The binder covers a patch of loops and short strands on the ricin B-type lectin domain of probable alpha-galactosidase A from Aspergillus niger. The patch combines nonpolar side chains, small polar residues and exposed backbone, with an acidic loop to one side. The binder is an antibody Fv. Every structure and binding outcome here is a computational estimate, and none has been measured.

Target sequence: CSSVVPTGLVFNTASGNCLTAASNSSVAFQSCNGETSQIWQVTLSGVIRPVSQTTQCLAADGNSVKLQACDSTDSDGQNWTYAVTGNLKNAKTDGCLTEGSVQMKSCLYERDGQVFGLPSGVQLS

Starting design: VH: EVQLVQSGAELKKPGESLKISCKASGYTSTFFWMVWVRQMPGEGLEWMGSIFLSSSKTRYSLSFEGRVTFSVDKSTTTAYLQWSSLKVSDSAIYYCARLDVKKVQELNLDPWGQGTLVTVSS VL: DIVMTQSPSSLSASVGDRVTITCRASQSVIYYLNWYQQKPGKAPKVLIYAVSNLESGIPSRFSGSGSGSHFTLTISSLQPEDFATYYCQEIFFPPSLTFGQGTKVEIK

The predicted pose of the binder on its target:
């Protein structure tokens, strides 16, 4: 069976800000504007990529979060799990995406910067 | 089960202040947006703005920014909508509704309060 | 700001009729689109979220379809309790949102 890749916003539920891809491979949370730099695909394998740069994947590198060329080897931090609590956890760092300077921190329940809305159809773990 | 209970109907004169309330019960978390919606007589639904209960962060509709103030009391899980100086044109039914951001794939307004009728007449 | 336009503004129908209401957004909202029902003197209630998903307890005669900027609510066989006003509502930029102007479904 084919399925549609879940596509839509990744937004901080407490701030109302949207994950935004920049052309310099950086990411930030900014006011939502509906442009393709704020529309993301989230695959069943846990890859997150902006529709504006579909060869770039969201990656954790230590405490940093940025876009990197998509790499099917799992060791570079491009695999994400979406928890029922709304946390977005990285497989490599075992930490959670956090708004602010956009970084990885330990996962906390109902923390303002760590609970995200993801596109319809994304699997919860 | 979450219920939203709003304060009772108000009869006011132009120029008076008013603060109406919306209390959430049956829910222990303040991690949600409370949404305020106006419905003028015979008219449709109009989003006024939203307030996040745990942080008091607000988002106002452009039409209502500067015209109303939202506030919260976290200890009672109550949101407030207030006017400093009512106009006759503020006569309407005012609803609160919950936007539960932990149901991130089901973003909608559920539940709704029963509404507060505000009548402003000279 | 996103403008939501429903059509028709009102319609008359008989019990058993198929009823179709459309909603147009001034820009794409992808699938961030909900439908609400409001009966006189009552608060609105959600029928459908994310275009086509029925809320728990809503009869299967209600269905939603569409994507992008064009959406449809269909009642396959109108029942007496379905005479109400229906609103579409976008939530593309939460917690901001916009309602359509409403469609009143009246008894013929």
């Amino acid at each position: 069976c084919s399925s549609v890749v879940p596509t839509g916003l990744v937004f901080n539920t407490a701030s109302g800000n949207c994950l935004t891809a920049a052309s310099n491979s950086s990411v930030a949370f900014q006011s939502c504007n509906g442009e393709t730099s704020q529309i993301w695909q989230v695959t069943l394998s846990g890859v997150i990529r902006p529709v504006s740069q579909t060869t770039q994947c969201l990656a954790a590198d230590g405490n940093s979060v940025k876009l990197q060329a998509c790499d099917s080897t799992d060791s570079d931090g491009q695999n994400w799990t979406y928890a029922v609590t709304g946390n977005l956890k990285n497989a490599k760092t075992d930490g959670c995406l956090t708004e602010g300077s956009v970084q990885m921190k330990s996962c906390l329940y109902e923390r303002d910067g760590q609970v995200f809305g993801l596109p319809s159809g994304v699997q919860l773990s | 089960e979450v219920q939203l209970v709003q304060s009772g109907a108000e009869l006011k004169k132009p120029g008076e202040s008013l603060k109406i309330s919306c209390k959430a019960s049956g829910y222990t978390s303040t991690f949600f947006w409370m949404v305020w919606v106006r419905q003028m007589p015979g008219e449709g639904l109009e989003w006024m703005g939203s307030i996040f209960l745990s942080s008091s962060k607000t988002r106002y509709s452009l039409s209502f920014e500067g015209r109303v103030t939202f506030s919260v009391d976290k200890s009672t899980t109550t949101a407030y909508l207030q006017w400093s100086s009512l106009k006759v044109s503020d006569s309407a039914i005012y609803y609160c509704a919950r936007l539960d951001v932990k149901k991130v794939q089901e973003l909608n307004l559920d539940p709704w309060g029963q509404g507060t009728l505000v009548t402003v007449s000279s | 700001d996103i403008v939501m336009t429903q059509s028709p503004s009102s319609l008359s129908a008989s019990v058993g009729d198929r009823v179709t209401i459309t909603c147009r957004a001034s820009q794409s909202v992808i699938y961030y689109l909900n439908w609400y029902q409001q009966k006189p003197g009552k608060a609105p209630k959600v029928l459908i979220y994310a275009v086509s998903n029925l809320e728990s307890g809503i009869p299967s005669r209600f269905s939603g379809s569409g994507s992008g900027s064009h959406f449809t609510l269909t009642i396959s066989s109108l029942q007496p309790e379905d005479f109400a006003t229906y609103y579409c509502q976008e939530i593309f930029f939460p917690p901001s949102l916009t309602f359509g102007q409403g469609t009143k479904v009246e008894i013929k």

The prefixes H: and L: mark the binder's heavy and light chains, and unprefixed residues belong to the target. Numbering is sequential along each chain and follows no antibody scheme. Each step modifies the current lead and is compared with it, beginning with the starting design.

Step 1. Here H:K102N+H:Q105I is examined. Predicted binding to the target is diminished by it. In the current lead's CDR-H3, H:K102 forms a salt bridge with E110, and H:Q105 hydrogen-bonds to the backbone of P119 and V122. The variant cannot be placed reliably, so its contacts are unknown. Asparagine lacks the charge and isoleucine the amide, and either loss could matter. The pair is dropped.

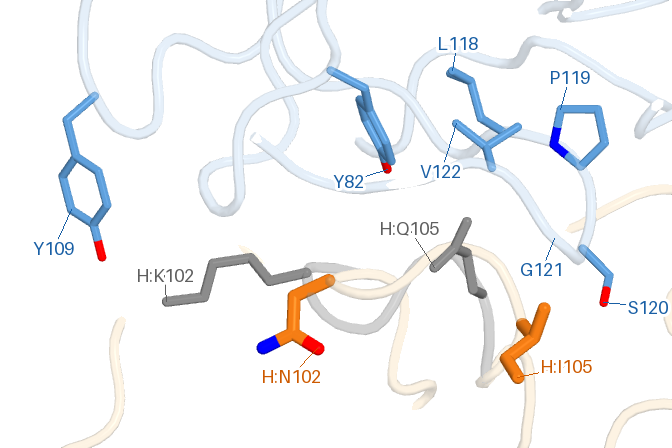
H:K102N+H:Q105I with Y82, Y109, P119 and V122, showing old side chains in gray, new ones in orange and target residues in blue. In every panel, a dashed line is a polar contact in that particular model; the discussion ignores those that don't recur across predictions.

Step 2. Computed for L:F92M+L:P94I: tighter binding to the target. In CDR-L3, L:F92 rests against L9 and G34, whereas L:M92 keeps only L9. L:P94 meets F11, and L:I94 extends that contact to T13. Elsewhere, the H:V101 backbone gains a hydrogen bond to T13, while L:Y31 loses its bond to T7. Broader coverage around F11 may explain the gain, but this step cannot separate the substitutions. Both enter the current lead.

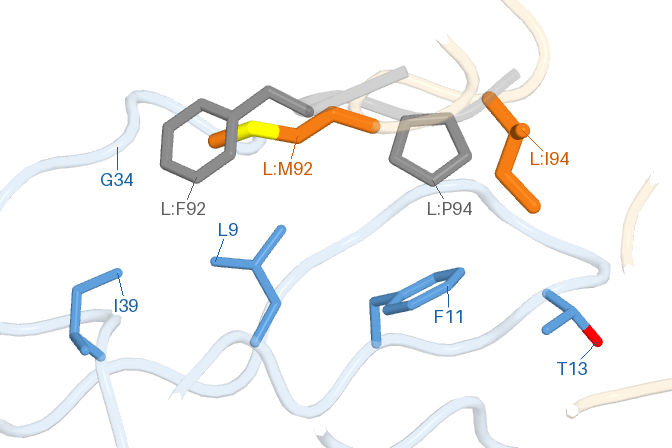
L:F92M+L:P94I with target residues L9, F11, T13, G34 and I39.

Step 3. Predicted affinity for the H:S29A+L:Y32P variant goes down sharply. H:S29 in CDR-H1 hydrogen-bonds to E110. L:Y32 in CDR-L1 bonds to the L9 backbone and lies against L9 and F11. No dependable pose emerges for the variant. Both hydroxyls disappear, and proline also removes an aromatic ring and may distort the loop, so the cause is not isolated. Neither substitution is kept.

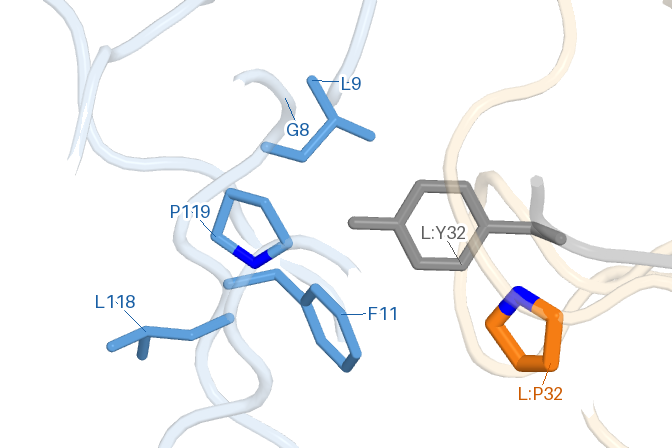
L:Y32P with target residues G8, L9, F11, L118 and P119.

Step 4. Here H:S29A+H:L107A is examined. Modelled binding is greatly diminished by it. The serine that bonds to E110 is again removed, now alongside the CDR-H3 leucine that covers F11 and T13. The variant's placement is uncertain. Alanine plausibly leaves a gap over F11, although H:S29A, shared with step 3, could contribute to both losses. The current lead stands.

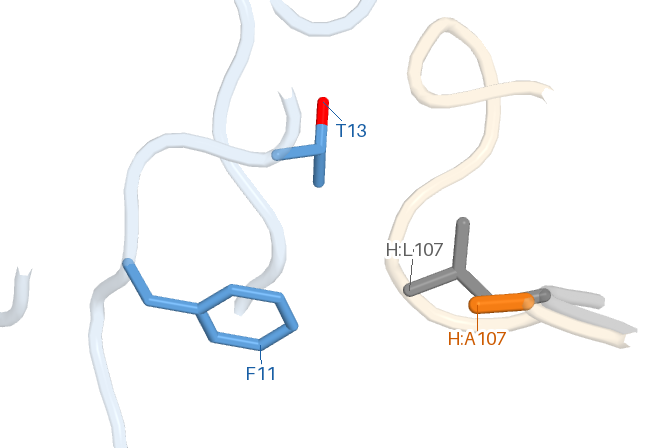
H:L107A laid onto the earlier design's pose, with target residues F11 and T13.

Step 5. Computed for H:F31K: tighter binding to the target. The CDR-H1 phenylalanine lies against E110 and V115. Lysine instead forms a salt bridge with D112 and a hydrogen bond to the E110 backbone, suggesting that this acidic loop prefers a positive charge to a ring. The pose shifts, bringing H:K57 onto S15, H:V101 onto F11 and H:Q105 onto S120, while E110 loses its bond from H:S29 and its packing with H:K102. The substitution is carried forward.

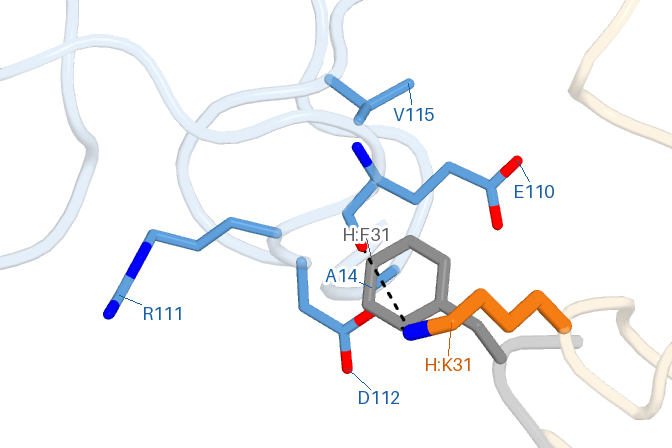
H:F31K with target residues A14, E110, R111, D112 and V115.

Step 6. Predicted affinity for the H:K31Y variant falls steeply. Tyrosine settles against A14, E110 and V115, much like the original phenylalanine, and gives up the D112 salt bridge and the E110 backbone bond. H:S29 and H:K102 regain polar contacts with E110, apparently without compensating. This supports the inference that lysine's charge and hydrogen bonding matter here. H:K31 stays.

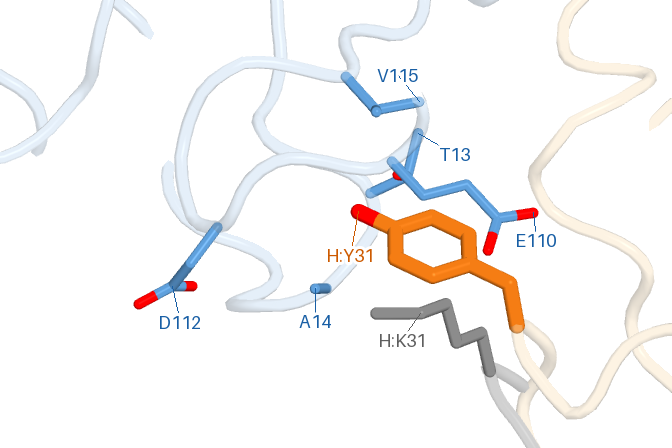
H:K31Y with target residues A14, E110, D112 and V115.

Step 7. Here L:I30F is examined. Predicted binding is essentially unaffected by it. In CDR-L1, isoleucine touches I39, and the larger phenylalanine also reaches T7 and G8. There appears to be room for a ring, but the added contacts bring no clear benefit. The current lead retains L:I30.

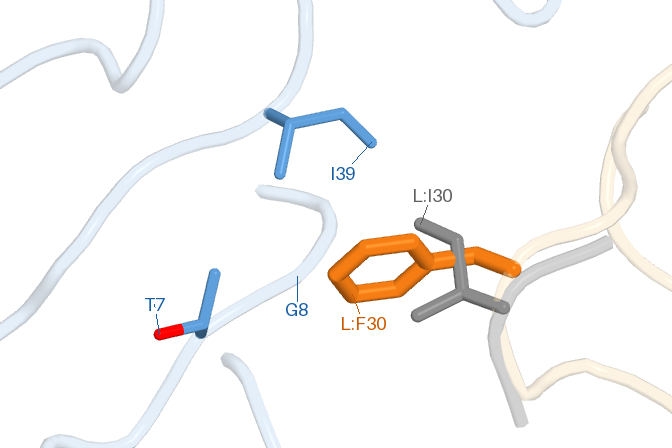
L:I30F with target residues T7, G8 and I39.

Step 8. Computed for H:L107Q+L:Y32M: much weaker binding to the target. In the current lead, H:L107 sits against F11, while L:Y32 covers G8 and L9 and bonds to the L9 backbone. The new complex is too uncertain to read. Glutamine would bring a polar group to a nonpolar contact, and methionine cannot reproduce tyrosine's ring or hydroxyl. Either could be responsible, and both are discarded.

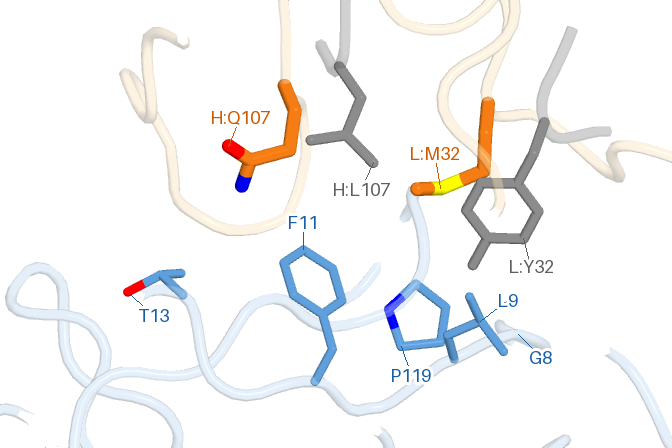
H:L107Q+L:Y32M with target residues G8, L9, F11, T13 and P119.

Step 9. Predicted affinity for the H:R59E+H:Q105H variant goes down. H:R59 in CDR-H2 only grazes S15 and N17, and glutamate finds no lasting contact. H:Q105 rests on S120, whereas histidine merely brushes the stretch from P119 to V122. Looser packing there, or the charge reversal in CDR-H2, may account for the decline. The current lead is unchanged.

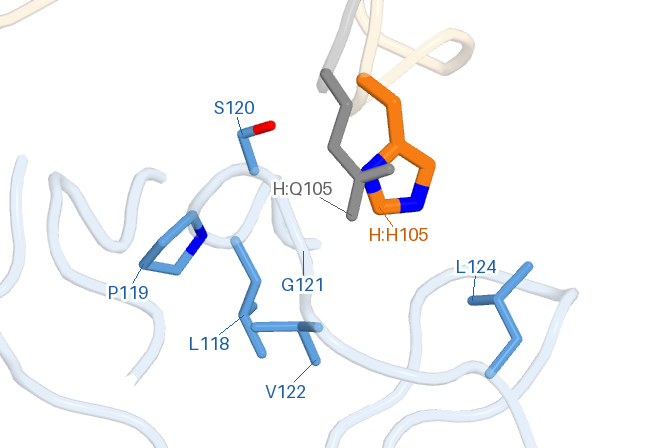
H:Q105H with target residues P119, S120, G121 and V122.

Step 10. Here L:M92F+L:I94P is examined. Computed binding is strongly diminished by it. The pair reverses step 2, now with H:K31 present. In the current lead, L:M92 contacts G34 and L:I94 contacts F11, and the reverted variant has no trustworthy pose. The result agrees with step 2 but still does not distinguish the two positions. The reversal is not kept.

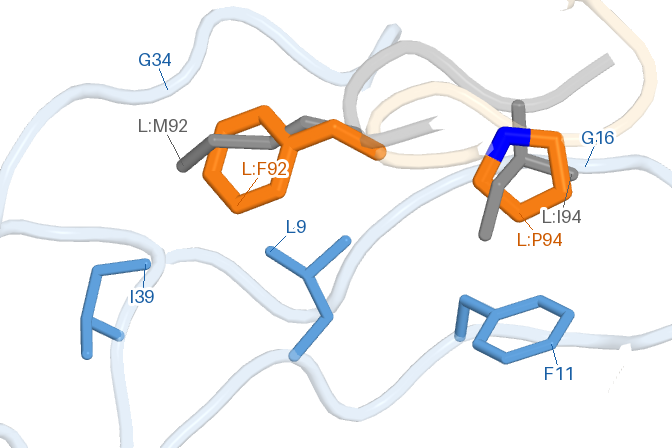
L:M92F+L:I94P with target residues L9, F11, G16, G34 and I39.

Step 11. Computed for L:Q27E+L:F93W: far weaker binding to the target. L:Q27 in CDR-L1 has only a glancing contact with N33, while L:F93 in CDR-L3 lies along C32, N33 and G34. The new contacts cannot be assigned with confidence. Tryptophan may be too bulky for this loop surface, though an effect of the added negative charge is not excluded. The pair is set aside.

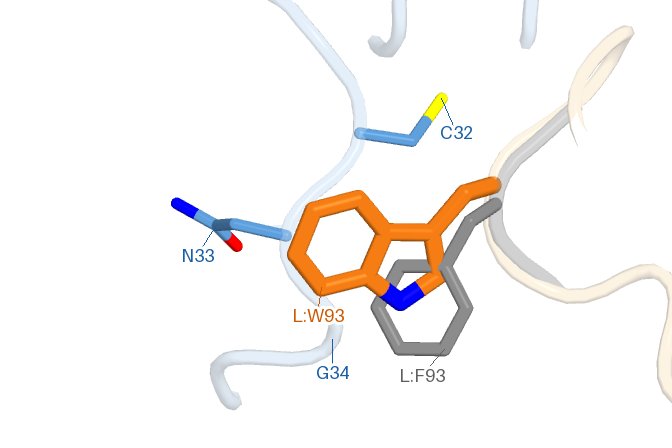
L:F93W with target residues C32, N33 and G34.

Step 12. Predicted affinity for the L:I30F+L:I94Y variant goes up. L:F30 again adds T7 and G8 to the I39 contact. Where L:I94 meets only F11, L:Y94 spans F11, T13 and G16 and hydrogen-bonds to the T13 backbone. Since L:I30F alone is neutral on the same lead in step 7, the gain points to the tyrosine, probably because it combines a broad ring with a polar tip. Both substitutions join the current lead.

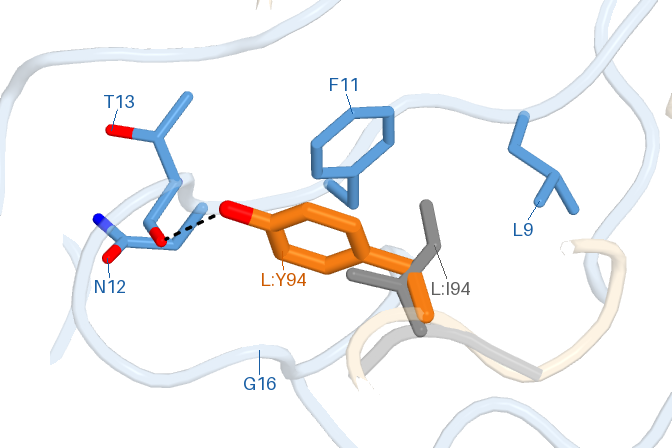
L:I94Y with target residues F11, N12, T13 and G16.

Step 13. Here L:Y31F+L:Y94P is examined. Predicted binding is severely diminished by it. L:Y31 in CDR-L1 hydrogen-bonds to the backbone of T7 and S120, which a phenylalanine side chain cannot do. Proline removes the L:Y94 ring over F11, T13 and G16, along with its hydroxyl. With no reliable pose, the cost cannot be divided between them. Both tyrosines remain.

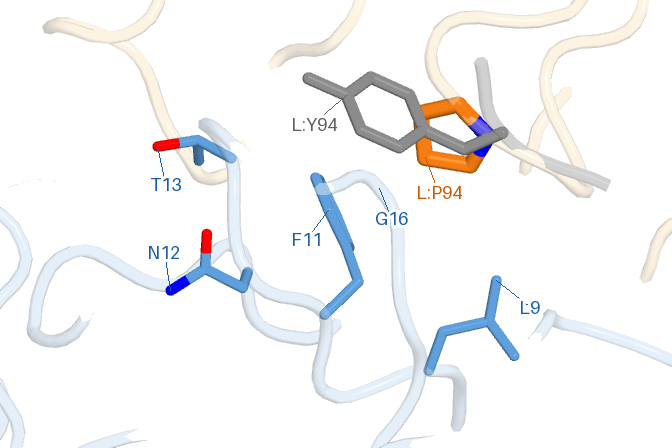
L:Y94P with target residues F11, N12, T13 and G16.

Step 14. Computed for H:S54G+H:V101I: practically unaltered binding to the target. Glycine in CDR-H2 loses serine's faint contact with D112. In CDR-H3, valine only skims F11 and T13, while isoleucine presses on T13. H:V104 and H:Q105 gain contacts with Y82, but H:K31 loses its bond to the E110 backbone. These changes may offset one another, and the pair is not adopted.

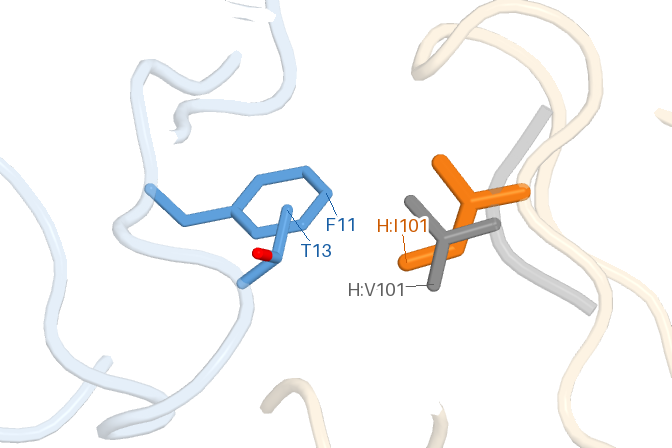
H:V101I with target residues F11 and T13.

Step 15. Predicted affinity for the L:M92F variant stays about the same. Methionine lies against L9 and G34, and phenylalanine keeps these contacts and adds I39. Either hydrophobic residue therefore seems acceptable alongside L:Y94. This suggests that steps 2 and 10 mainly reflect the removal and return of L:P94, although the background differs. L:M92 is retained.

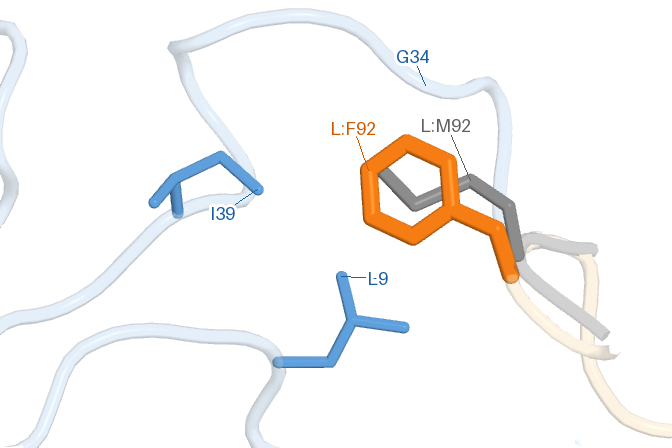
L:M92F with target residues L9, G34 and I39.

The best design overall is the lead from step 12, which carries H:F31K+L:I30F+L:F92M+L:P94Y relative to the start. Its predicted binding is far better than that of the starting design, and its interface is modelled with confidence.

Final design: VH: EVQLVQSGAELKKPGESLKISCKASGYTSTKFWMVWVRQMPGEGLEWMGSIFLSSSKTRYSLSFEGRVTFSVDKSTTTAYLQWSSLKVSDSAIYYCARLDVKKVQELNLDPWGQGTLVTVSS VL: DIVMTQSPSSLSASVGDRVTITCRASQSVFYYLNWYQQKPGKAPKVLIYAVSNLESGIPSRFSGSGSGSHFTLTISSLQPEDFATYYCQEIMFYPSLTFGQGTKVEIK

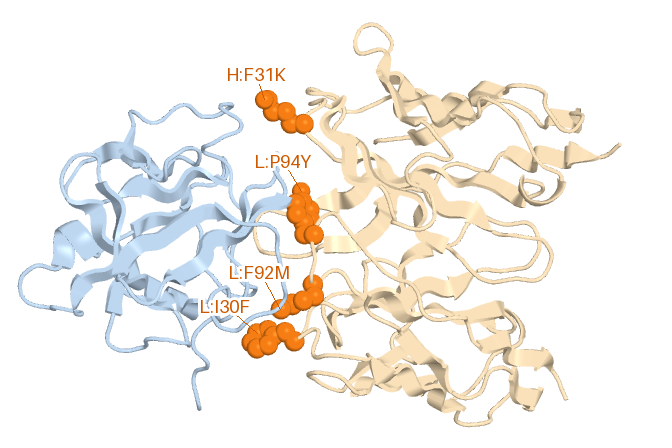
The whole final complex, with the target in pale blue, the binder in pale orange and the side chains that differ from the start as orange spheres.

For this target, the predictions favor a positive charge facing the acidic loop, and hydrophobic cover over L9 and F11 backed by hydrogen bonds to exposed backbone. The clearest evidence is for H:K31, which engages E110 and D112 and outperforms both aromatics tried, and for L:Y94, which covers F11 and bonds to T13. L:F30 and L:M92 appear more tolerant, with isoleucine and phenylalanine, respectively, serving about as well.

More tentatively, since the evidence comes from paired substitutions, the predictions favor keeping the hydrogen-bonding tyrosines L:Y31 and L:Y32, the nonpolar H:L107 on F11, the L:F93 ring beside N33 and G34, and the polar H:Q105 near P119. They disfavor proline in place of L:Y32 or L:Y94, a smaller or polar replacement for H:L107, and a larger ring in place of L:F93. Extra packing alone is not reliably rewarded: the best-supported predicted gains come from side chains that also find a charged or backbone partner on the target.